# Mutating a nanobody against a bacterial nucleotidyltransferase domain

The target was a bacterial polymerase beta nucleotidyltransferase domain-containing protein.

Target sequence: MVIADPHLDEIVRLLKGYEPERIILFGSRARGDADEYSDYDLIVIKRTERPFLERLRDMVPYLVAFGRTADILVYTPEEFEQMGEVGLGWMVRQEGVVLYERPQDGSAQVV

Starting nanobody, numbered sequentially along the chain: DVQLQASGGGSVQAGGSLRLSCVASQNIPIMALLGWYRQVPGSQRERVALILLDETYYAGSVEGRFTISRDNAKNSIYLQMNNLKPEDSAVYYCRASLFGGYWGQGTQVTVSS

This is the structural model for those sequences.
């Protein structure tokens, strides 16, 4: 139950410059119980050889450009598929809302 | 969950300095994104400064006057605020982000002209 939100359109537009495979909203804004001051919690799926810390560094300019509080975590498709049945991966699978998915031909995502 | 305690606010004359501190109840992971934000009543929280490892970012309105830092041994982050102006008056909050955001309680900064 995601309410239309121009700030989501804004952060998706910004993040497309990073060329992600997928952007997923989770947390209170995905559940529909957010208020005006709630954080934007995002998972970015990106095919990359960069280590996790470097990906967090890569997100800082996007966080600065976005005028609201947000968390952006970046995982490869393989890392996201391997997220276990506990913790963040489980919660995202339960409540995640896909905001953007890069068009791809019929390649299966690796498990 | 991580509990954050912010302190160091107060009243100061324009041109003065304050140092805000934020102490975490648990170790802050070295790769956590840490920051200071501020809010005046009726407004959204404004990003003031961020730090990731040794890289820092500042809002244009505070660049050159404020310095964010961290002390991993003390589980602390700091905001050194120099040359304060009346428009810097706000409630200041610290934030730690790794797998979701954690906010500290705010500390009031009041700068009189």
């Amino acid at each position: 139950m995601v309410i239309a939100d121009p700030h989501l359109d804004e952060i998706v537009r910004l993040l497309k410059g990073y060329e992600p495979e997928r952007i997923i909203l989770f947390g209170s804004r995905a559940r529909g119980d957010a208020d005006e001051y709630s954080d934007y919690d995002l998972i970015v799926i990106k095919r990359t050889e960069r280590p996790f810390l470097e990906r967090l560094r890569d997100m800082v300019p996007y966080l600065v450009a976005f005028g609201r509080t947000a968390d952006i975590l970046v995982y490869t498709p393989e890392e996201f598929e391997q997220m276990g049945e506990v913790g963040l991966g489980w919660m995202v699978r339960q409540e995640g809302v896909v905001l953007y998915e890069r068009p791809q031909d019929g390649s299966a995502q690796v498990v | 969950d991580v509990q954050l305690q912010a302190s160091g606010g107060g009243s100061v004359q324009a041109g003065g300095s304050l140092r805000l501190s934020c102490v975490a109840s648990q170790n802050i992971p070295i790769m956590a994104l840490l920051g200071w934000y501020r809010q005046v009543p009726g407004s959204q929280r404004e990003r003031v400064a961020l730090i990731l490892l040794d890289e820092t970012y500042y809002a244009g309105s505070v660049e050159g006057r404020f310095t964010i830092s961290r002390d991993n041994a003390k589980n602390s982050i700091y905001l050194q605020m120099n040359n304060l102006k009346p428009e810097d008056s706000a409630v200041y909050y610290c934030r730690a982000s790794l797998f979701g955001g954690y906010w500290g309680q705010g500390t009031q900064v009041t700068v009189s002209s």

All structures and effects on binding here are a model's informed guesses, not measurements.

## Trial 1

Met31Phe with Gly100Arg seemed to enhance predicted affinity greatly, and the pair became the incumbent. In CDR1, Met31 had rested on target Leu53 alone, whereas Phe31 covered Phe52, Leu53 and Leu56, a hydrophobic helical patch well suited to an aromatic ring. In CDR3, Gly100 had grazed target Asp71, and Arg100 only brushed Asp41 and Asp71. The ring offered the clearer explanation, though a positive charge near two carboxylates may also have helped.

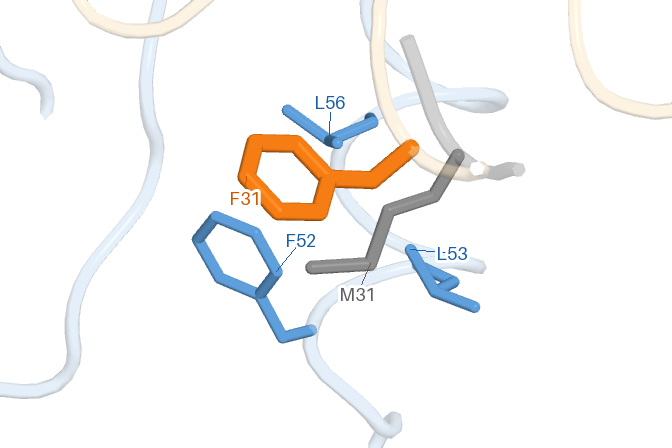
Met31Phe beside target Phe52, Leu53 and Leu56, with the old side chain gray, the new one orange and target residues blue. Throughout, dashed lines are the polar contacts of just the one model drawn; the text follows the consensus of the predictions, so the two can differ.

## Trial 2

Leu53Gln with Arg100His was predicted to bind about as well as the incumbent, which stayed. In CDR2, the glutamine loosened the leucine's packing against target Leu53 and Arg57. His100 left the aspartates and settled against target Met91. Either neither position was very demanding, or a loss and a gain cancelled.

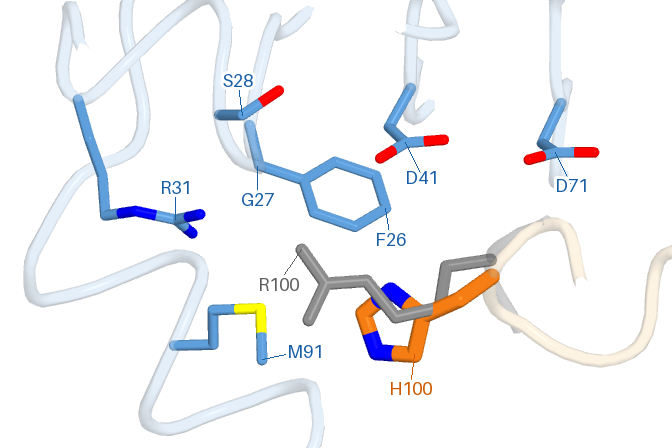
Arg100His with target Asp41, Asp71 and Met91.

## Trial 3

The predicted effect of Arg95Asn with Arg100Phe on binding was severely detrimental, and the model could not place the nanobody reliably. Arg95, in CDR3, had formed salt bridges with target Asp39 and Asp71 while leaning on Thr69. Asparagine has neither that reach nor that charge, and Phe100 removed a second cation from the same acidic area.

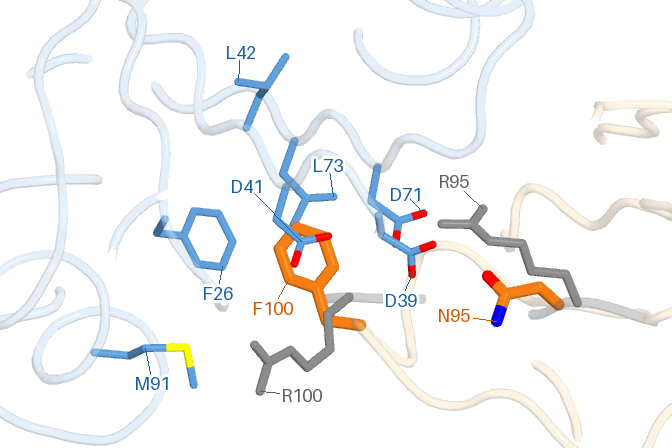
Arg100Phe and Arg95Asn with target Asp39, Asp41 and Asp71.

## Trial 4

Ser97Phe with Phe99Leu seemed to diminish predicted affinity sharply, leaving no trustworthy pose. In CDR3, Ser97 had hydrogen-bonded to target Asp71 and Phe99 had lain against target Leu73. I suspect a bulky ring with no hydroxyl suited the carboxylate poorly, but the smaller side chain at 99 could also have cost packing.

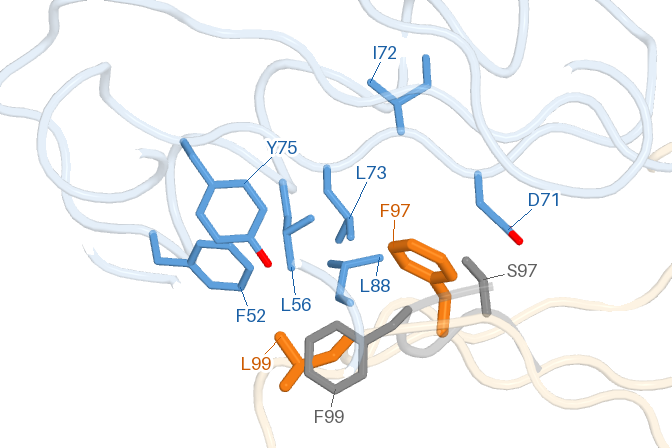
Phe99Leu and Ser97Phe with target Asp71, Leu73 and Leu88.

## Trial 5

Arg95Tyr with Gly101Glu was expected to bind far worse than the incumbent, and its placement was uncertain. Tyrosine could not replace the salt bridges of Arg95. Gly101, in CDR3, had hydrogen-bonded through its backbone to target Asp71, so glutamate there probably brought both bulk and repulsion to a close contact.

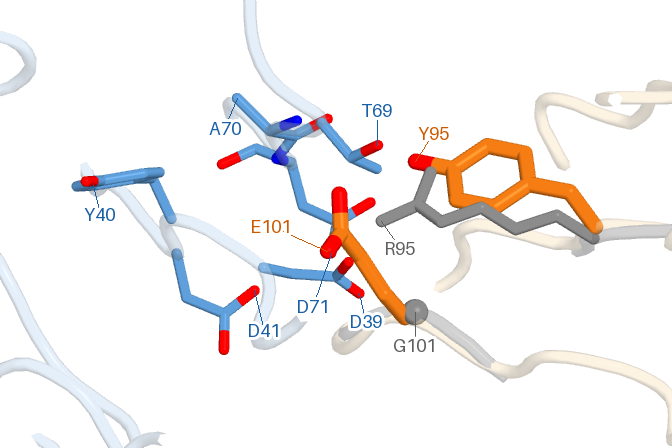
Arg95Tyr and Gly101Glu laid onto the earlier design's pose, with target Asp39, Thr69 and Asp71.

## Trial 6

The computed effect of Phe31Tyr with Gly101Leu on binding was strongly unfavorable. Tyr31 kept all of the phenylalanine's partners, but Leu101 lost the backbone bond to target Asp71 and found no stable substitute. Framework Arg47 also shifted its hydrogen bond from the backbone of target Val64 to that of Arg68. The contacts pointed toward position 101, without clearing the new hydroxyl at 31.

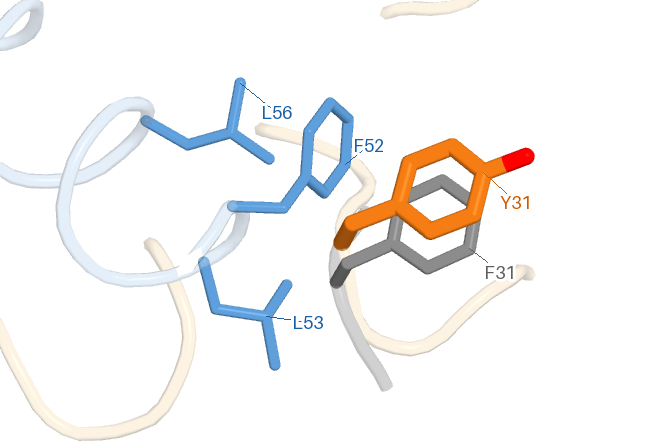
Phe31Tyr with target Phe52, Leu53 and Leu56.

## Trial 7

Leu50Val with Gly101Thr appeared to weaken modelled binding greatly, and no dependable complex emerged. Leu50, in CDR2, had only skimmed target Val60 and Val64, so it had little direct contact to lose. Threonine's branched side chain may have prevented the backbone at 101 from approaching target Asp71.

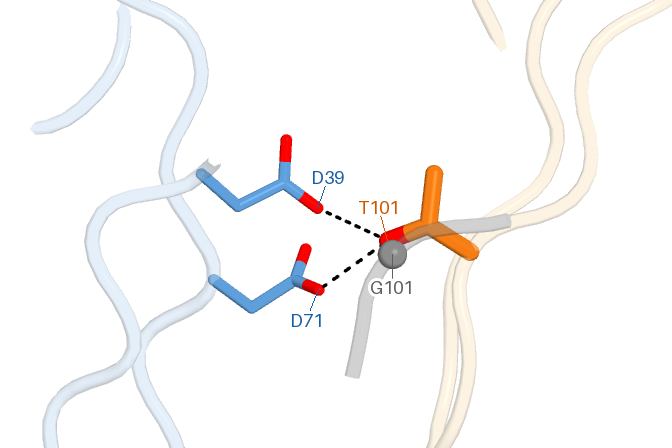
Gly101Thr with target Asp39 and Asp71.

## Trial 8

Ser97Ala with Leu98Ser was predicted to bind worse than the incumbent. Without the hydroxyl, Ala97 merely grazed target Asp71. Its CDR3 neighbor at 98 touched target Leu73 only lightly as either leucine or serine. The missing hydrogen bond was the visible loss, although Leu98 might also have supported the loop.

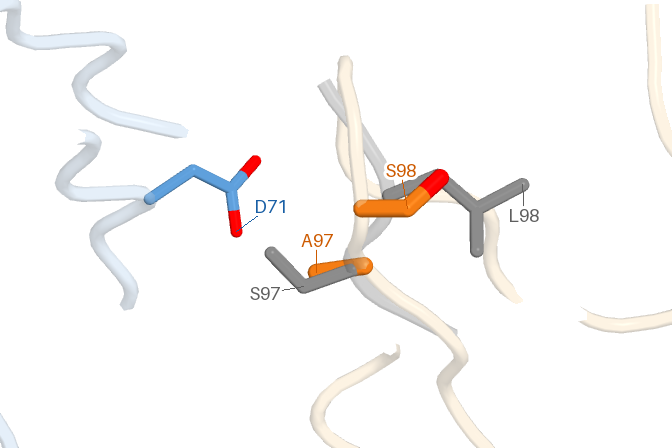
Ser97Ala and Leu98Ser with target Asp71.

## Trial 9

The predicted effect of Leu52Asp with Arg100Tyr on binding was very damaging, and the pose could not be trusted. The nanobody's Leu52, in CDR2, had packed against Leu56 and Arg57 on the target helix. A carboxylate there would be costly to bury, even near an arginine. Tyr100 meanwhile gave up the positive charge near target Asp41 and Asp71.

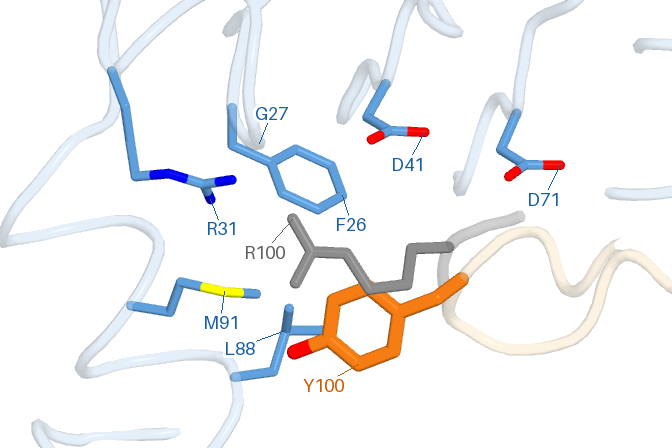
Arg100Tyr with target Asp41, Asp71 and Met91.

## Trial 10

Ser97Asn with Arg100Gly seemed to reduce predicted affinity substantially. Asn97 still hydrogen-bonded to target Asp71 and also packed against it, while Gly100 lightly touched target Phe26, Asp41 and Asp71. The contacts did not explain so large a drop. Reverting to glycine may have cost charge or loop rigidity, or asparagine may have fitted less comfortably than serine.

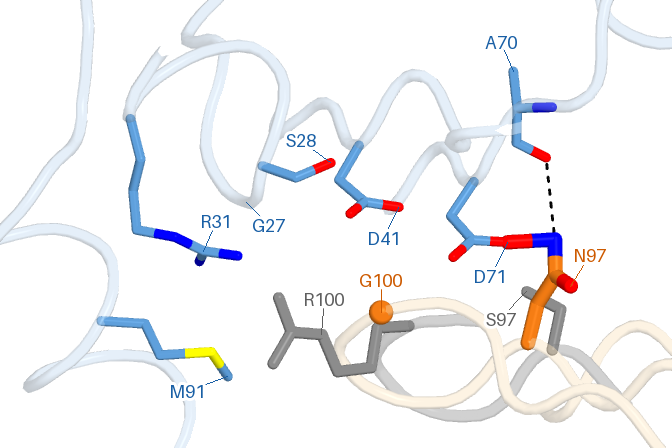
Arg100Gly and Ser97Asn with target Asp41, Ala70 and Asp71.

## Trial 11

Arg95Ser with Gly101Ile was computed to bind much more weakly than the incumbent, with no settled orientation. Serine was too short and uncharged to span target Asp39 and Asp71 as Arg95 had, and isoleucine added bulk where the glycine backbone had met Asp71. Either could have sufficed.

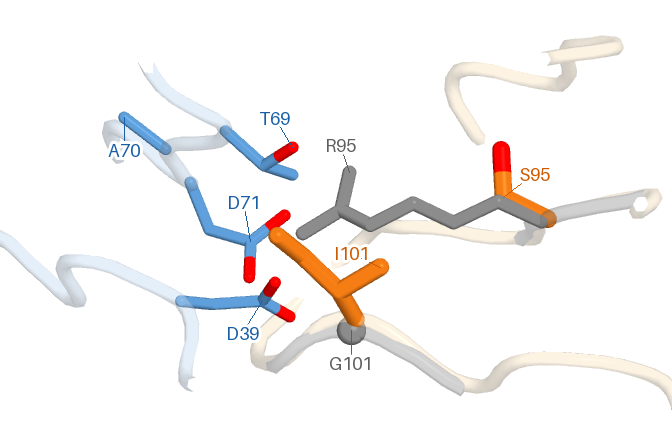
Gly101Ile and Arg95Ser laid onto the earlier design's pose, with target Asp39, Thr69 and Asp71.

## Trial 12

The modelled effect of Tyr57Phe with Gly101Ala on binding was heavily detrimental, and the docking became unreliable. In CDR2, Tyr57 had rested on target Val60, a contact phenylalanine should be able to preserve. That cast suspicion on position 101, where even a methyl group may have disturbed the bond to target Asp71.

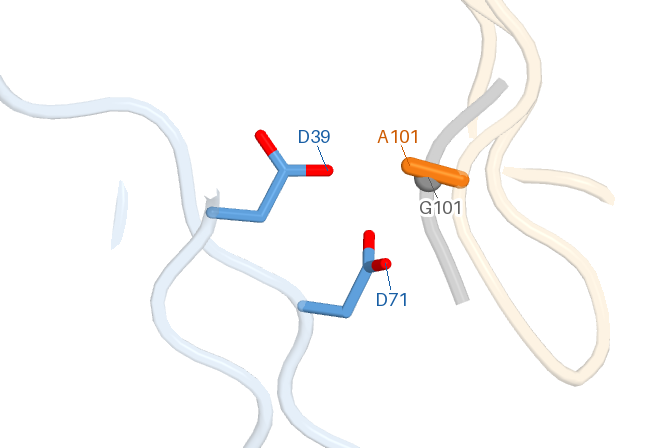
Gly101Ala with target Asp39 and Asp71.

## Trial 13

Leu53Tyr with Tyr57Asn seemed to enhance predicted affinity, and this variant became the incumbent. The nanobody's Leu53 had packed on target Leu53 and Arg57, whereas Tyr53 just brushed Arg57. Asn57 gave up the tyrosine's packing on target Val60 for a faint touch on Val64. Arg47 also lost its hydrogen bonds to the backbone of target Leu63 and Val64. These thinner contacts did not account for the gain, but suggested that the old ones were dispensable.

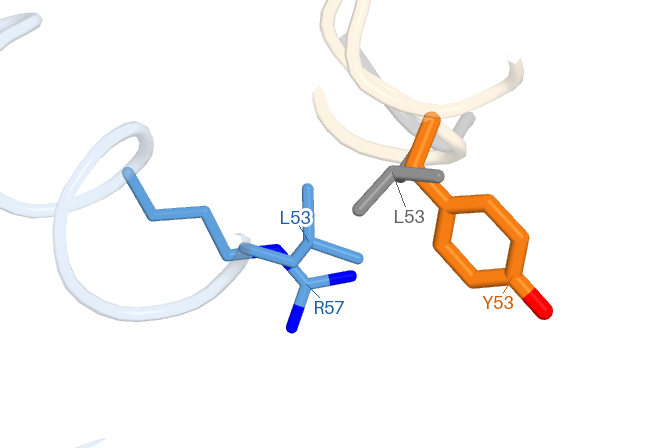
Leu53Tyr with target Leu53 and Arg57.

## Trial 14

Leu52Val with Gly101Ala was expected to bind far worse than the new incumbent. The shorter Val52 kept target Arg57 but no longer reached Leu56. Ala101 lost the backbone hydrogen bond and only skimmed target Asp39 and Asp71. Arg95 gained a bond to the backbone of target Ala70, and framework Trp103 packed on target Asp39, but these evidently did not compensate.

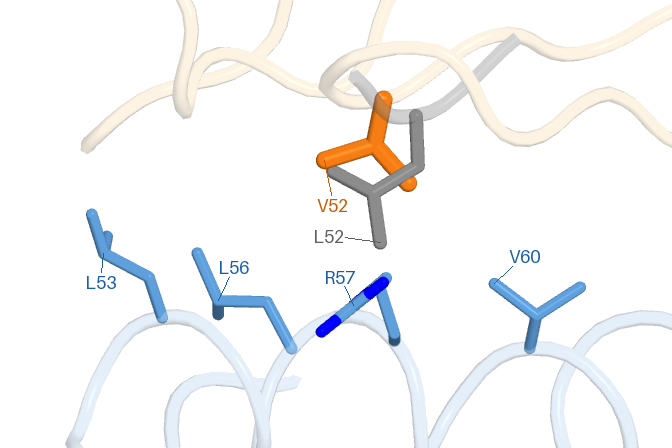
Leu52Val with target Leu53, Leu56, Arg57 and Val60.

## Trial 15

The predicted effect of Leu33Thr with Gly101Ala on binding was sharply negative, leaving the arrangement of the complex in doubt. Leu33, in CDR1, had made only slight contact with target Leu63. Alanine at 101 had now fared badly alongside different partners, which strengthened the inference that the approach to target Asp71 needed glycine.

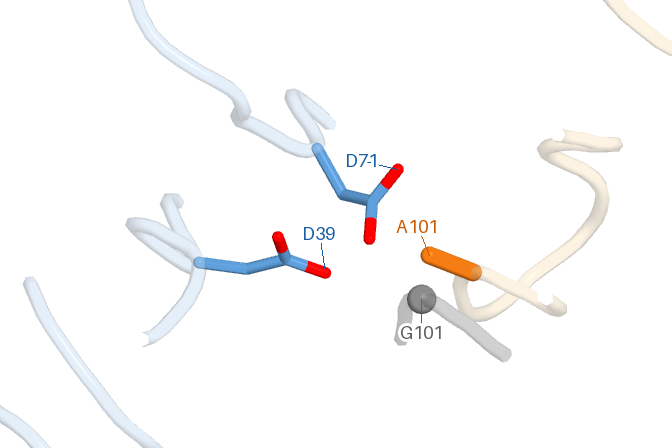
Gly101Ala with target Asp39 and Asp71.

## Trial 16

Ile28Leu with Glu55Asp seemed to improve predicted affinity, and both were carried into the next incumbent. Position 28, in CDR1, had no lasting target contact with either residue. In CDR2, Asp55 retained the glutamate's packing and salt bridge with target Arg57. A shorter acid might hold that pairing with less loss of flexibility, but the unchanged contacts could not say which mutation helped.

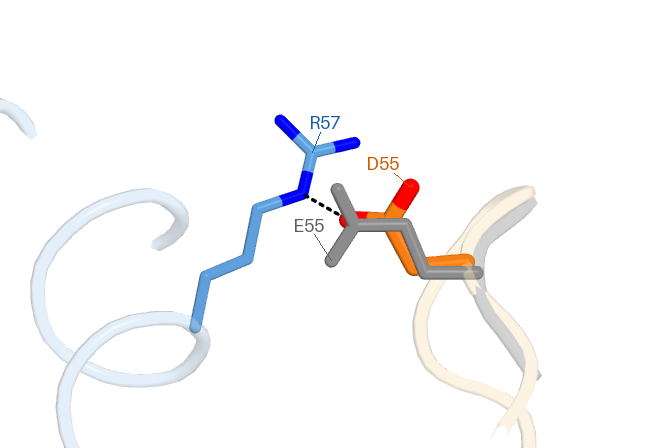
Glu55Asp with target Arg57.

## Trial 17

Ser97Ala with Leu98Thr was predicted to bind far worse than the incumbent. Ala97 again lost the hydrogen bond to target Asp71, while Thr98 grazed target Leu73 as leucine had. Framework Gln44 gained a hydrogen bond to target Arg68, and Tyr53 packed on target Arg57, apparently to little benefit. The drop exceeded that in trial 8, perhaps because of the threonine or the changed background.

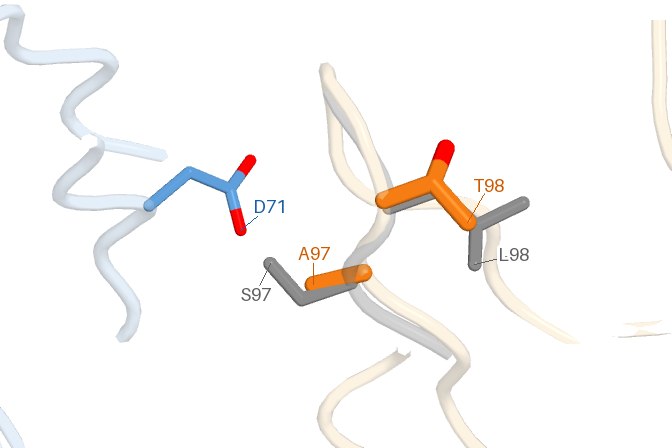
Ser97Ala and Leu98Thr with target Asp71.

## Trial 18

The computed effect of Leu33Ser with Gly101Asn on binding was severely unfavorable, and no convincing pose was found. Ser33 replaced a leucine that had scarcely met target Leu63, though it may have supported the nanobody's own loops. Asparagine could in principle donate a bond to target Asp71, yet it fared like the other replacements for Gly101, suggesting a problem of space or backbone shape.

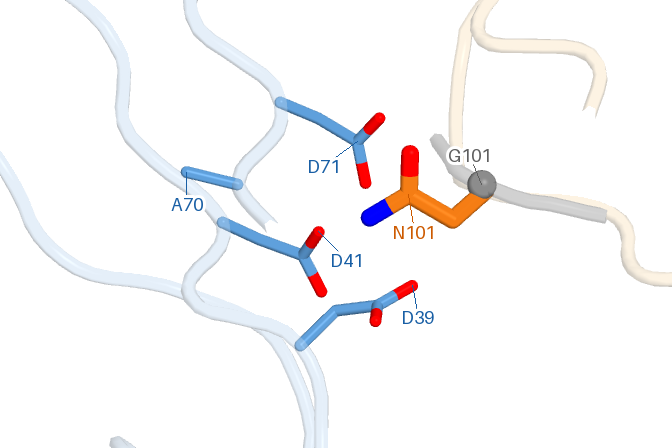
Gly101Asn laid onto the earlier design's pose, with target Asp39, Asp41, Ala70 and Asp71.

## Trial 19

Leu52Val with Asn57Asp seemed to diminish predicted affinity greatly, and the model lost confidence in the placement. The nanobody's Leu52 had nestled among target Leu53, Leu56 and Arg57, and valine probably fell short, as in trial 14. Asp57 also put a charge where asparagine had brushed the hydrophobic target Val64.

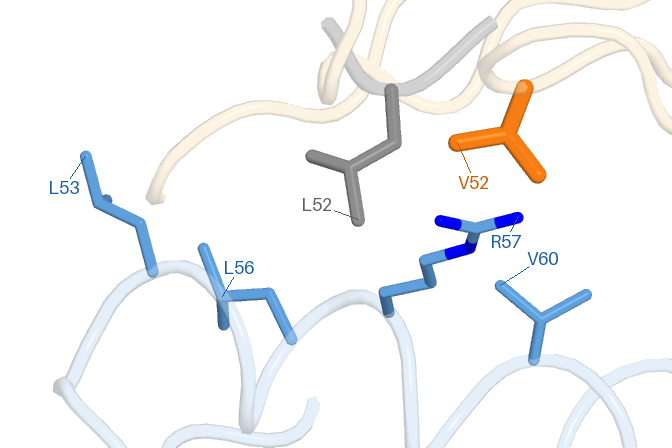
Leu52Val with target Leu53, Leu56, Arg57 and Val60.

## The final design and the target's preferences

The best design came from trial 16 and carried Ile28Leu, Met31Phe, Leu53Tyr, Glu55Asp, Tyr57Asn and Gly100Arg. It had a confidently modelled interface and was predicted to bind far better than the start.

Final sequence: DVQLQASGGGSVQAGGSLRLSCVASQNLPIFALLGWYRQVPGSQRERVALILYDDTNYAGSVEGRFTISRDNAKNSIYLQMNNLKPEDSAVYYCRASLFRGYWGQGTQVTVSS

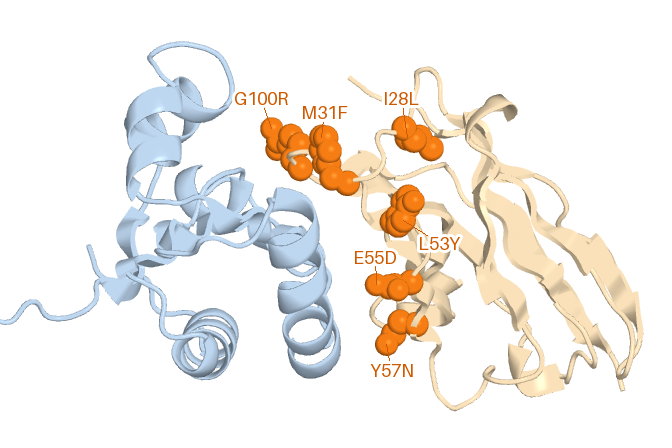
The whole final complex, with the target pale blue, the nanobody pale orange and side chains differing from the start as orange spheres.

Every trial paired two mutations, so preferences at single positions remained inferences. At the target's acidic patch, the predictions favored a long cation at nanobody position 95 to bridge Asp39 and Asp71, and a small hydrogen-bond donor at 97 and glycine at 101, both bonding to Asp71. Arginine suited position 100, with histidine apparently tolerated. Around this polar center, Phe99 packed on target Leu73 and Leu88, the nanobody's Tyr37 and Trp103 rested on target Thr69, and Trp103 hydrogen-bonded to target Asp39.

Along the target helix, the predictions favored hydrophobic cover, with an aromatic ring at 31 against Phe52 and Leu56, and a full-length leucine at 52 against Leu53, Leu56 and Arg57. Aspartates at nanobody positions 54 and 55 formed salt bridges with that same arginine. Nanobody positions 53 and 57 appeared more forgiving.

The predictions argued against any side chain at 101, losing the charge at 95, replacing Ser97, and shortening or charging Leu52. Extra contacts elsewhere never made up for losing a hydrogen bond to target Asp71.